# Designing a minibinder against methionine sulfoxide reductase MsrA

The target is peptide methionine sulfoxide reductase MsrA, an enzyme that repairs oxidized methionine. All structures and outcomes here are computed, so experiments could tell a different story.

Target sequence: MAKAMFGAGCFWGIEETFRKVPGVSDVAVGYSGGTTDNPTYEEVCSGTTGHAEVVEVDFDEQKVSFESLLGVFWDCHDPTQLNHQGPDIGTQYRTAIFFMDEEQKTTAISSKQSEQTSGRHRSDVVTEISPAKTFWRAEEYHQQYITKNRNRFGRLFG

Starting binder, 81 residues: QLRSFDGGLFRDPEIERRFRRELRAMKRKFLRAFRNGESFDEARRELMALLKKYFSPDEAEEAHDWFMHVELFAILMRRLR

Structure prediction before any mutation:
Amino acid sequence: MAKAMFGAGCFWGIEETFRKVPGVSDVAVGYSGGTTDNPTYEEVCSGTTGHAEVVEVDFDEQKVSFESLLGVFWDCHDPTQLNHQGPDIGTQYRTAIFFMDEEQKTTAISSKQSEQTSGRHRSDVVTEISPAKTFWRAEEYHQQYITKNRNRFGRLFG
Amino acid sequence: QLRSFDGGLFRDPEIERRFRRELRAMKRKFLRAFRNGESFDEARRELMALLKKYFSPDEAEEAHDWFMHVELFAILMRRLR
């Protein structure tokens, strides 16, 4: 059982995306990569904490590799957007891979280079690759938000 | 009213049709702002005003957040890559 941590914009959709991956046993949404302890959602949204919205993914390495999770990561967002993701503006929405060890670091660097040269993007891949810091679990309201609200809002807008 | 029931999202089908028409117009405004490189600030305000016509203030804010972070994100991702 291992952990991975990614930022790829608003963490609601990222959580649902990774939760559906076979071999992923749990996903939590939270904040990391910044400078403050015990941040609230409001504090992170102010842009003053340096934290990104992230998912922390628990996975079974015998069922899914970190490389496969990186494939999911690249596919779920636009990694050429610096400090925003689609309509979501701010450093909290930045694309980031927060590696847990040297193996993840090496793999992330190789994967980013492959993604950059893939021909899939018109601009540079700007994904941050940094050591993982403390994962600050977000408020329970944010956990599994898509699942909890799909019937309310998915039908409304869908 | 946001309350769901077995036949649809709104009690009155005409209200639902009107909401759907206005929502399509809002989606076009966001796409226009995106294509023109414009801020979403005006469209966001108009969306909140639209939602408040149909929902309580708290429900409108939640629906607005879902639209921006989930629905609009998906729409823009289809246009970007």

The site on the target includes Cys10 and Trp12, a stretch from Asp75 to Asp78, a loop containing Gly86, Pro87 and Asp88, and a largely helical region from Tyr145 to Phe157. The binder has three helices and adjoining loops.

Every replacement is in the binder. Each design is made from, and compared with, the best one so far, called the template. Its replacements carry forward only if it becomes the new template.

## Trp66→Tyr/Leu72→Ala

Problem: What happens when two side chains in helix 3 shrink?

Solution: The pair is predicted to be damaging. Trp66 lies against target Tyr145, Ile146, Asn149, Arg150, Phe153, Gly154 and Phe157, whereas tyrosine misses Ile146, Arg150 and Gly154. Ala72 only grazes target Pro87, which leucine packs against. Reduced coverage at either position could explain the result.

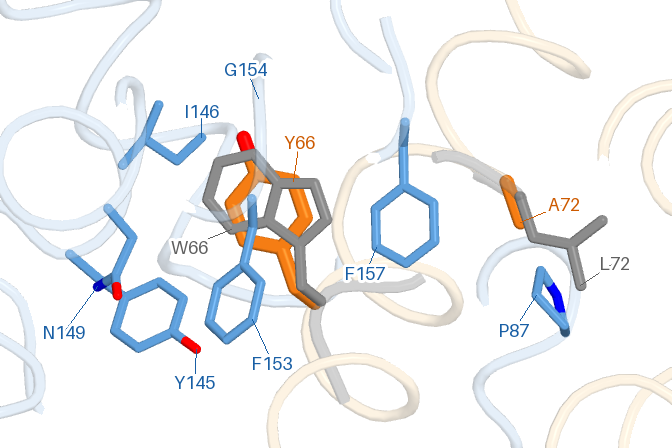
Trp66→Tyr/Leu72→Ala near target Pro87, Tyr145, Phe153 and Phe157, with old side chains gray, new ones orange and target residues blue. Throughout, dashed lines are the polar contacts of just the one model drawn; the discussion ignores those that don't recur across predictions.

## Phe19→Lys/Glu71→His

Problem: How does the binder respond to lysine in helix 1 and histidine in helix 3?

Solution: These replacements are predicted to be tolerated, with no real gain, so the template stays. Lys19 gives up most of phenylalanine's contact with target Leu156, but binder Leu23 now packs there, perhaps compensating. His71 rests against target Phe157 as glutamate does.

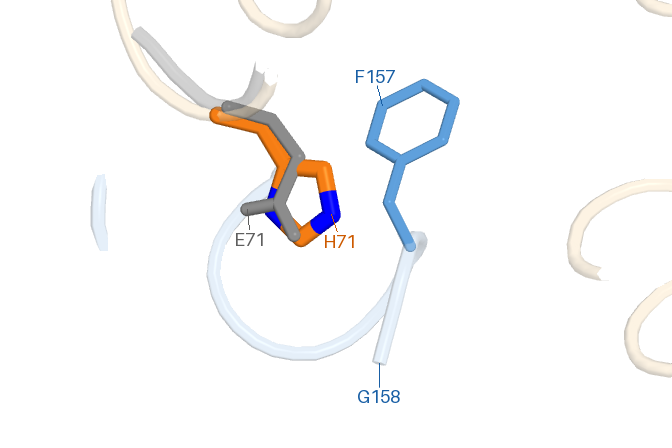
Glu71→His beside target Phe157 and Gly158.

## Phe19→Tyr/Leu76→Trp

Problem: What follows from adding a hydroxyl in helix 1 and a large ring in helix 3?

Solution: This design is predicted to be advantageous and becomes the template. Tyr19 keeps the packing on target Leu156 and adds a hydrogen bond to its backbone. Trp76 touches target Gly86 but loses leucine's contact with Pro87, which binder Met68 now meets. The hydrogen bond is a plausible benefit, although the two replacements cannot be separated.

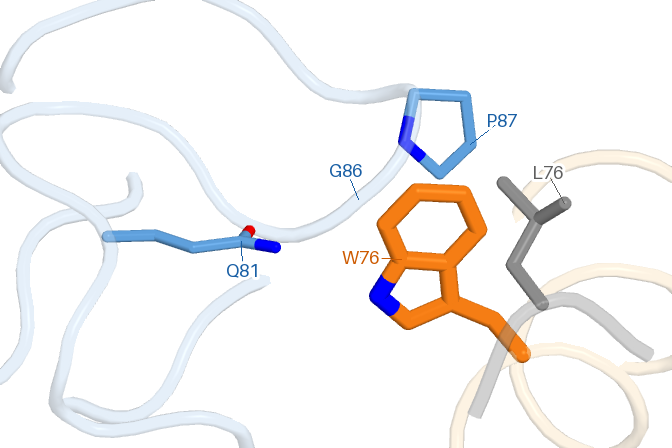
Leu76→Trp near target Gln81, Gly86 and Pro87.

## Leu51→Ala/Trp66→Met

Problem: Can smaller nonpolar residues serve in helices 2 and 3?

Solution: The combination is predicted to be severely damaging. Ala51 no longer reaches target Phe157, and Met66 retains only target Tyr145 from tryptophan's broad footprint. The binder shifts, and its Tyr19 hydrogen bond moves from target Leu156 to Phe153. Both replacements probably weaken the same hydrophobic cluster.

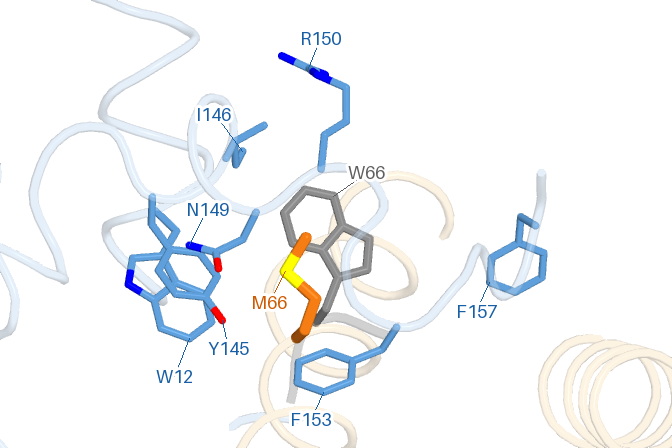
Trp66→Met with target Trp12, Tyr145, Phe153 and Phe157.

## Phe67→Gln/Leu80→Met

Problem: How do glutamine and methionine fare in helix 3?

Solution: They are predicted to be very damaging. Gln67 still touches target Phe157, but a polar amide is likely a poorer partner for that ring than phenylalanine. Met80 also loses leucine's contact with target Asp78, so either could be responsible.

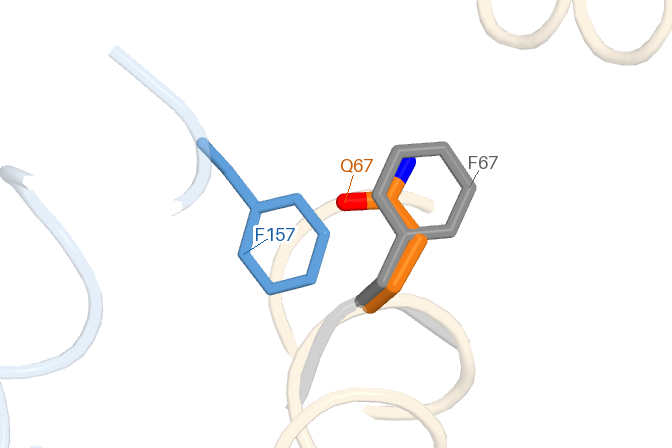
Phe67→Gln beside target Phe157.

## Gly8→Ile/Asp65→Glu

Problem: What comes of branching a loop residue and lengthening an acid in helix 3?

Solution: The result is predicted to be advantageous, and both replacements enter the template. Neither glycine nor isoleucine at position 8 has a steady target contact, and Glu65 packs on target Trp12 like aspartate. Elsewhere, binder Phe5 gains target Arg152 and Phe153, and binder Phe34 gains target Pro87, while some other contacts lapse. Isoleucine may restrain the loop helpfully, but the replaced residues' own contacts do not explain the gain.

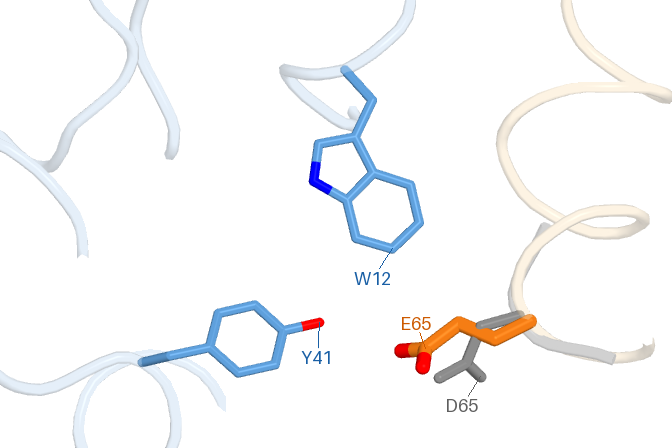
Asp65→Glu near target Trp12 and Tyr41.

## Phe10→Met/Glu71→Phe

Problem: What if the opening loop loses a ring and helix 3 gains one?

Solution: This exchange is predicted to be highly damaging. Phe10 packs against target Arg155 and Leu156, while methionine only brushes Arg155. Position 71 keeps touching target Phe157, as it does with glutamate or histidine. The lost loop packing is the more visible cause, though the bulk of Phe71 may contribute.

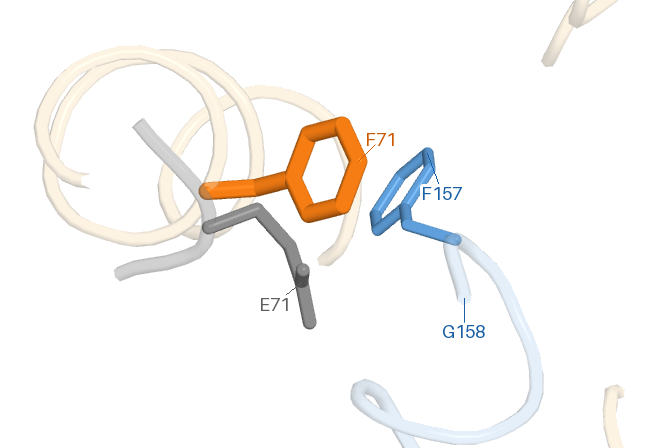
Glu71→Phe beside target Phe157 and Gly158.

## Arg44→Phe/Glu65→Val

Problem: Can hydrophobic residues stand in for charged ones in helices 2 and 3?

Solution: Severe damage is predicted. Arg44 hydrogen-bonds to the backbone of target Pro87, whereas phenylalanine has no side-chain donor and makes no lasting contact. Val65 still meets target Trp12, but the binder moves, and its Phe5 leaves target Arg152 and Phe153. Losing the arginine may release an anchor.

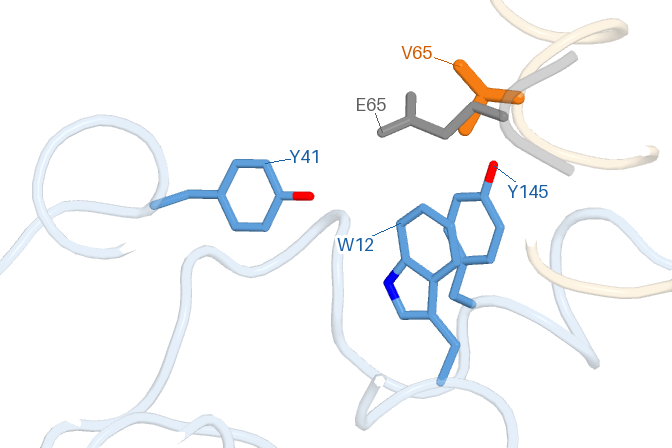
Glu65→Val near target Trp12, Tyr41 and Tyr145.

## Phe5→Leu/Met77→Leu

Problem: How does leucine do in both the opening loop and helix 3?

Solution: The pair is predicted to be strongly damaging. Phe5 packs on target Arg152, Phe153 and Leu156, which leucine scarcely reaches. At binder position 77, contact moves from target Cys76 to His77. The loop seems to benefit from a broad ring, though this design does not isolate it.

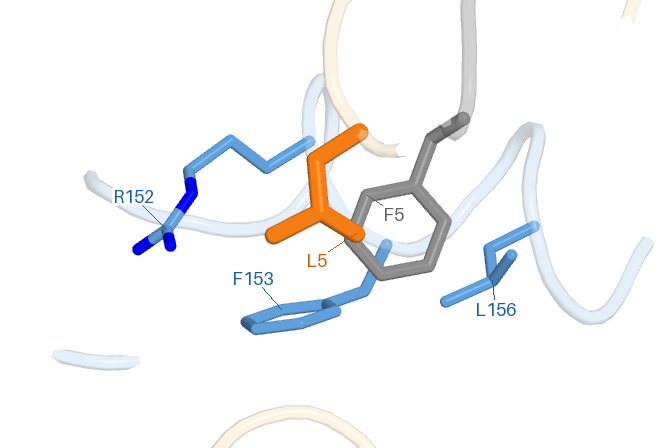
Phe5→Leu with target Arg152, Phe153 and Leu156.

## Ala63→Met/His69→Ile

Problem: What is the effect of methionine and isoleucine in helix 3?

Solution: They are predicted to be severely damaging, and the binder cannot be placed reliably. In the template, Ala63 sits against target Phe157, while His69 packs on target Cys10 and Trp12 and hydrogen-bonds to Asp88. Methionine may crowd the first spot, and isoleucine's side chain cannot make that bond.

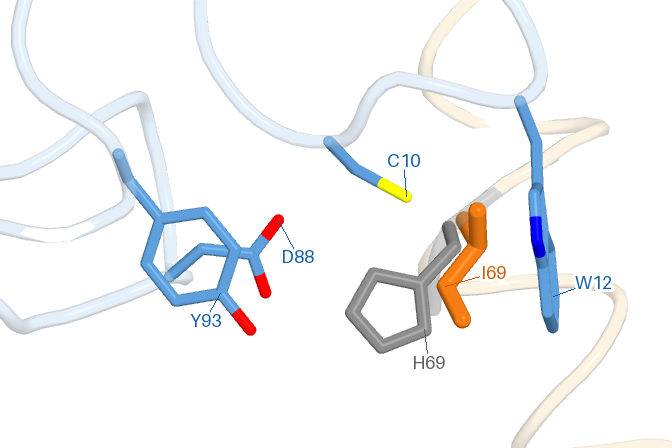
His69→Ile with target Cys10, Trp12, Asp88 and Tyr93.

## Arg20→His/Phe73→Pro

Problem: How do histidine in helix 1 and proline in helix 3 affect the interface?

Solution: Together they are predicted to be very damaging. The shorter His20 loses arginine's hydrogen bonds to the backbone of target Arg155 and Leu156. Pro73 gives up phenylalanine's packing on target Gly13, Ile14 and Cys76, and may also distort the helix.

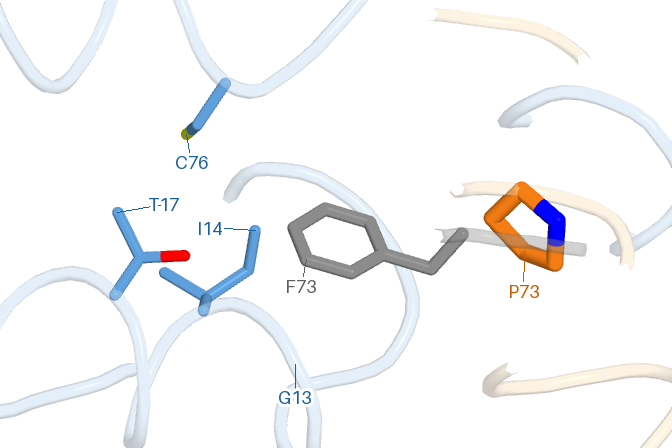
Phe73→Pro with target Gly13, Ile14, Thr17 and Cys76.

## Ala63→Met/His69→Trp

Problem: What if Met63 is paired with tryptophan at position 69?

Solution: This too is predicted to be severely damaging, with no trustworthy binding arrangement. Tryptophan can donate a hydrogen bond, but may be too large for histidine's place by target Cys10, Trp12 and Asp88. Since both designs varying position 69 contain Met63, crowding at target Phe157 could alone explain them.

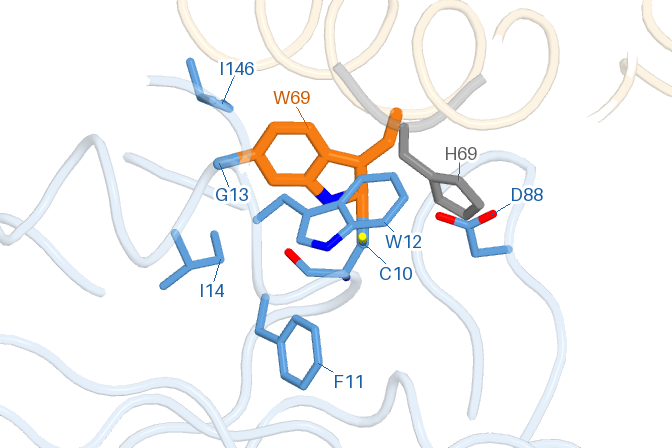
His69→Trp with target Cys10, Trp12, Ile14 and Asp88.

## Tyr19→Leu/Arg44→Phe

Problem: What happens when helices 1 and 2 each trade a polar group for hydrocarbon?

Solution: The design is predicted to be highly damaging. Leu19 still packs on target Leu156 but loses the backbone hydrogen bond, and Phe44 again loses the one to target Pro87. Position 19 accepted lysine earlier, so position 44 may matter more, though that comparison used a different template.

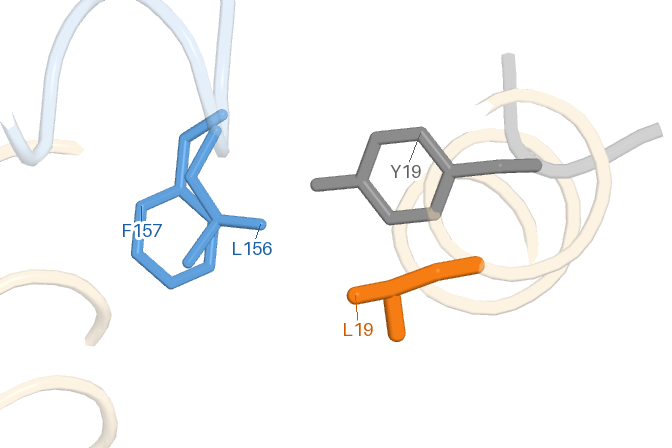
Tyr19→Leu beside target Leu156 and Phe157.

## Trp66→Gln/Phe73→Ile

Problem: Can glutamine and isoleucine take over from two rings in helix 3?

Solution: The prediction is that they are severely damaging, leaving the binder's position uncertain. The template's Trp66 covers the target patch from Tyr145 to Phe157, and its Phe73 meets target Gly13, Ile14 and Cys76. The smaller side chains probably cannot fill these spaces.

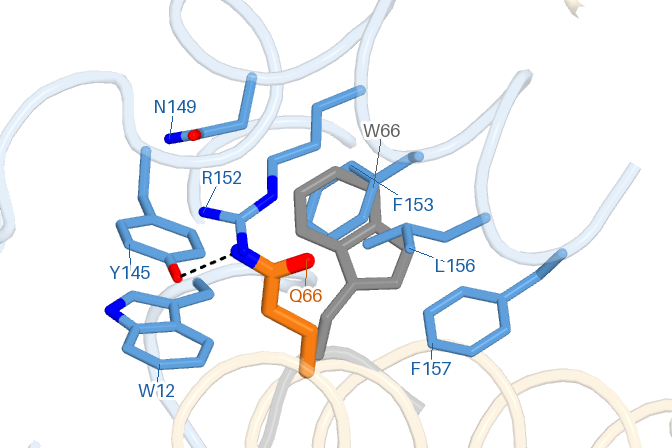
Trp66→Gln with target Trp12, Tyr145, Phe153 and Phe157.

## Arg44→Ala/Trp66→Tyr

Problem: How does alanine in helix 2 combine with tyrosine in helix 3?

Solution: This pairing is predicted to be strongly damaging. Ala44 loses the hydrogen bond to target Pro87, and binder Phe34 and Met68 also leave that residue. Tyr66 again misses target Ile146 and Arg150. A new hydrogen bond from binder Glu65 to target Tyr141 apparently cannot compensate.

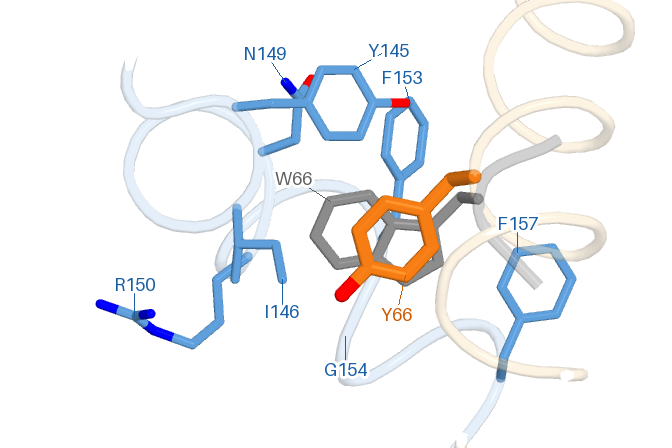
Trp66→Tyr with target Tyr145, Ile146, Arg150 and Phe157.

## Phe5→Gln/Asp6→Glu

Problem: What do glutamine and a longer acid do in the opening loop?

Solution: They are predicted to be damaging. Gln5 loses the packing on target Arg152, Phe153 and Leu156, while Glu6 skims target Arg155 just as aspartate does. As with leucine at position 5, the missing ring is a likely cause.

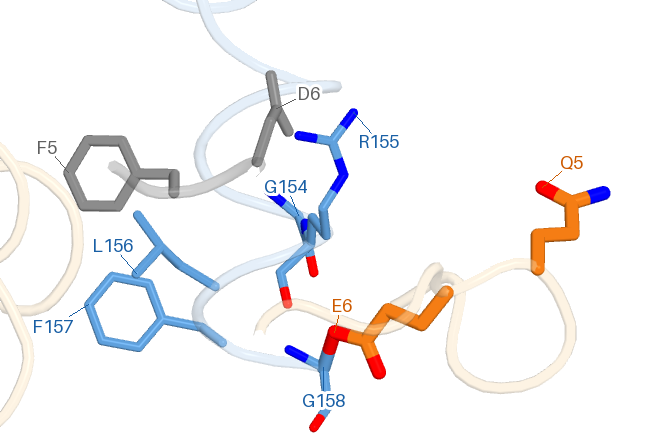
Phe5→Gln/Asp6→Glu near target Arg155, Leu156 and Phe157, with the old binder overlaid on the new pose.

## Asp6→Asn/Arg44→Leu

Problem: What follows from removing a charge in both the opening loop and helix 2?

Solution: The outcome is predicted to be very damaging. Asn6 loses a faint contact with target Arg155, and Leu44 cannot hydrogen-bond to target Pro87. Binder Phe5 also leaves target Arg152 and Phe153. Every design lacking Arg44 fares much worse, suggesting that its bond matters, although each carries another replacement.

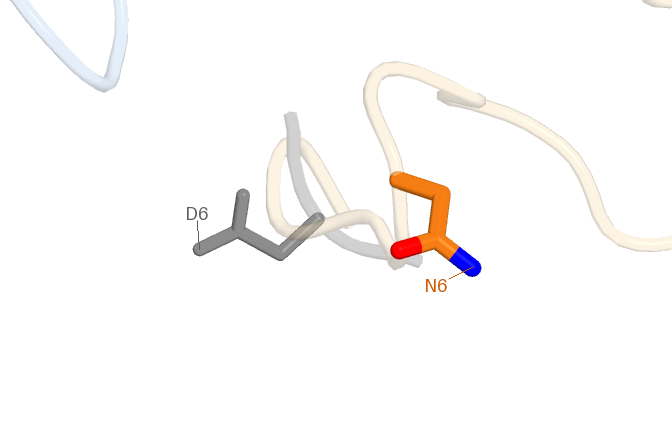
Asp6→Asn, with the old binder overlaid on the new pose and no target residue close enough to draw.

## The final design

The best design carries Gly8→Ile/Phe19→Tyr/Asp65→Glu/Leu76→Trp. It is predicted to be highly advantageous relative to the start, and its interface is modelled with confidence.

Final sequence: QLRSFDGILFRDPEIERRYRRELRAMKRKFLRAFRNGESFDEARRELMALLKKYFSPDEAEEAHEWFMHVELFAIWMRRLR

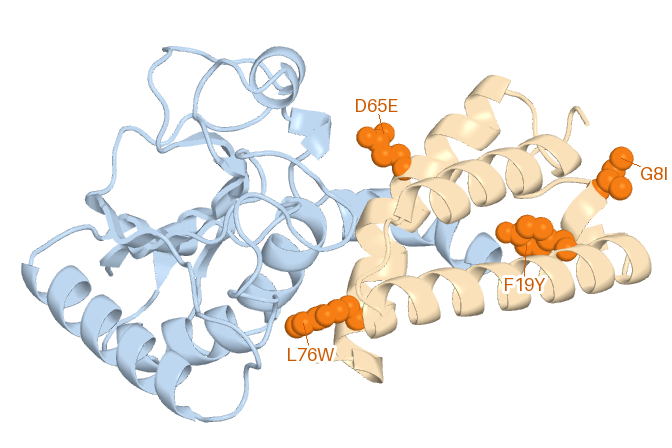
The whole final complex, with the target pale blue, the binder pale orange and side chains that differ from the start as orange spheres.

## What this target wants from a binder

The predictions favor broad aromatic coverage of the target's Tyr145 to Phe157 region. Binder Trp66 spans much of it, Phe5 and Phe10 lie around target Leu156, and Leu51, Phe67 and the small Ala63 meet target Phe157. Further along helix 3, Phe73 covers target Gly13, Ile14 and Cys76, and Trp76 rests on target Cys76, His77 and Asp78.

They also favor hydrogen-bond donors that reach the target's backbone: Arg44 to target Pro87, Arg20 to target Arg155 and Leu156, and Tyr19 to target Leu156. His69 supplies a compact polar ring for target Asp88, with Glu65 nearby against target Trp12.

The predictions argue against shrinking the interface rings, swapping these donors for hydrocarbon, enlarging position 63 or putting proline in helix 3. Because replacements come in pairs, each single-position preference remains an inference.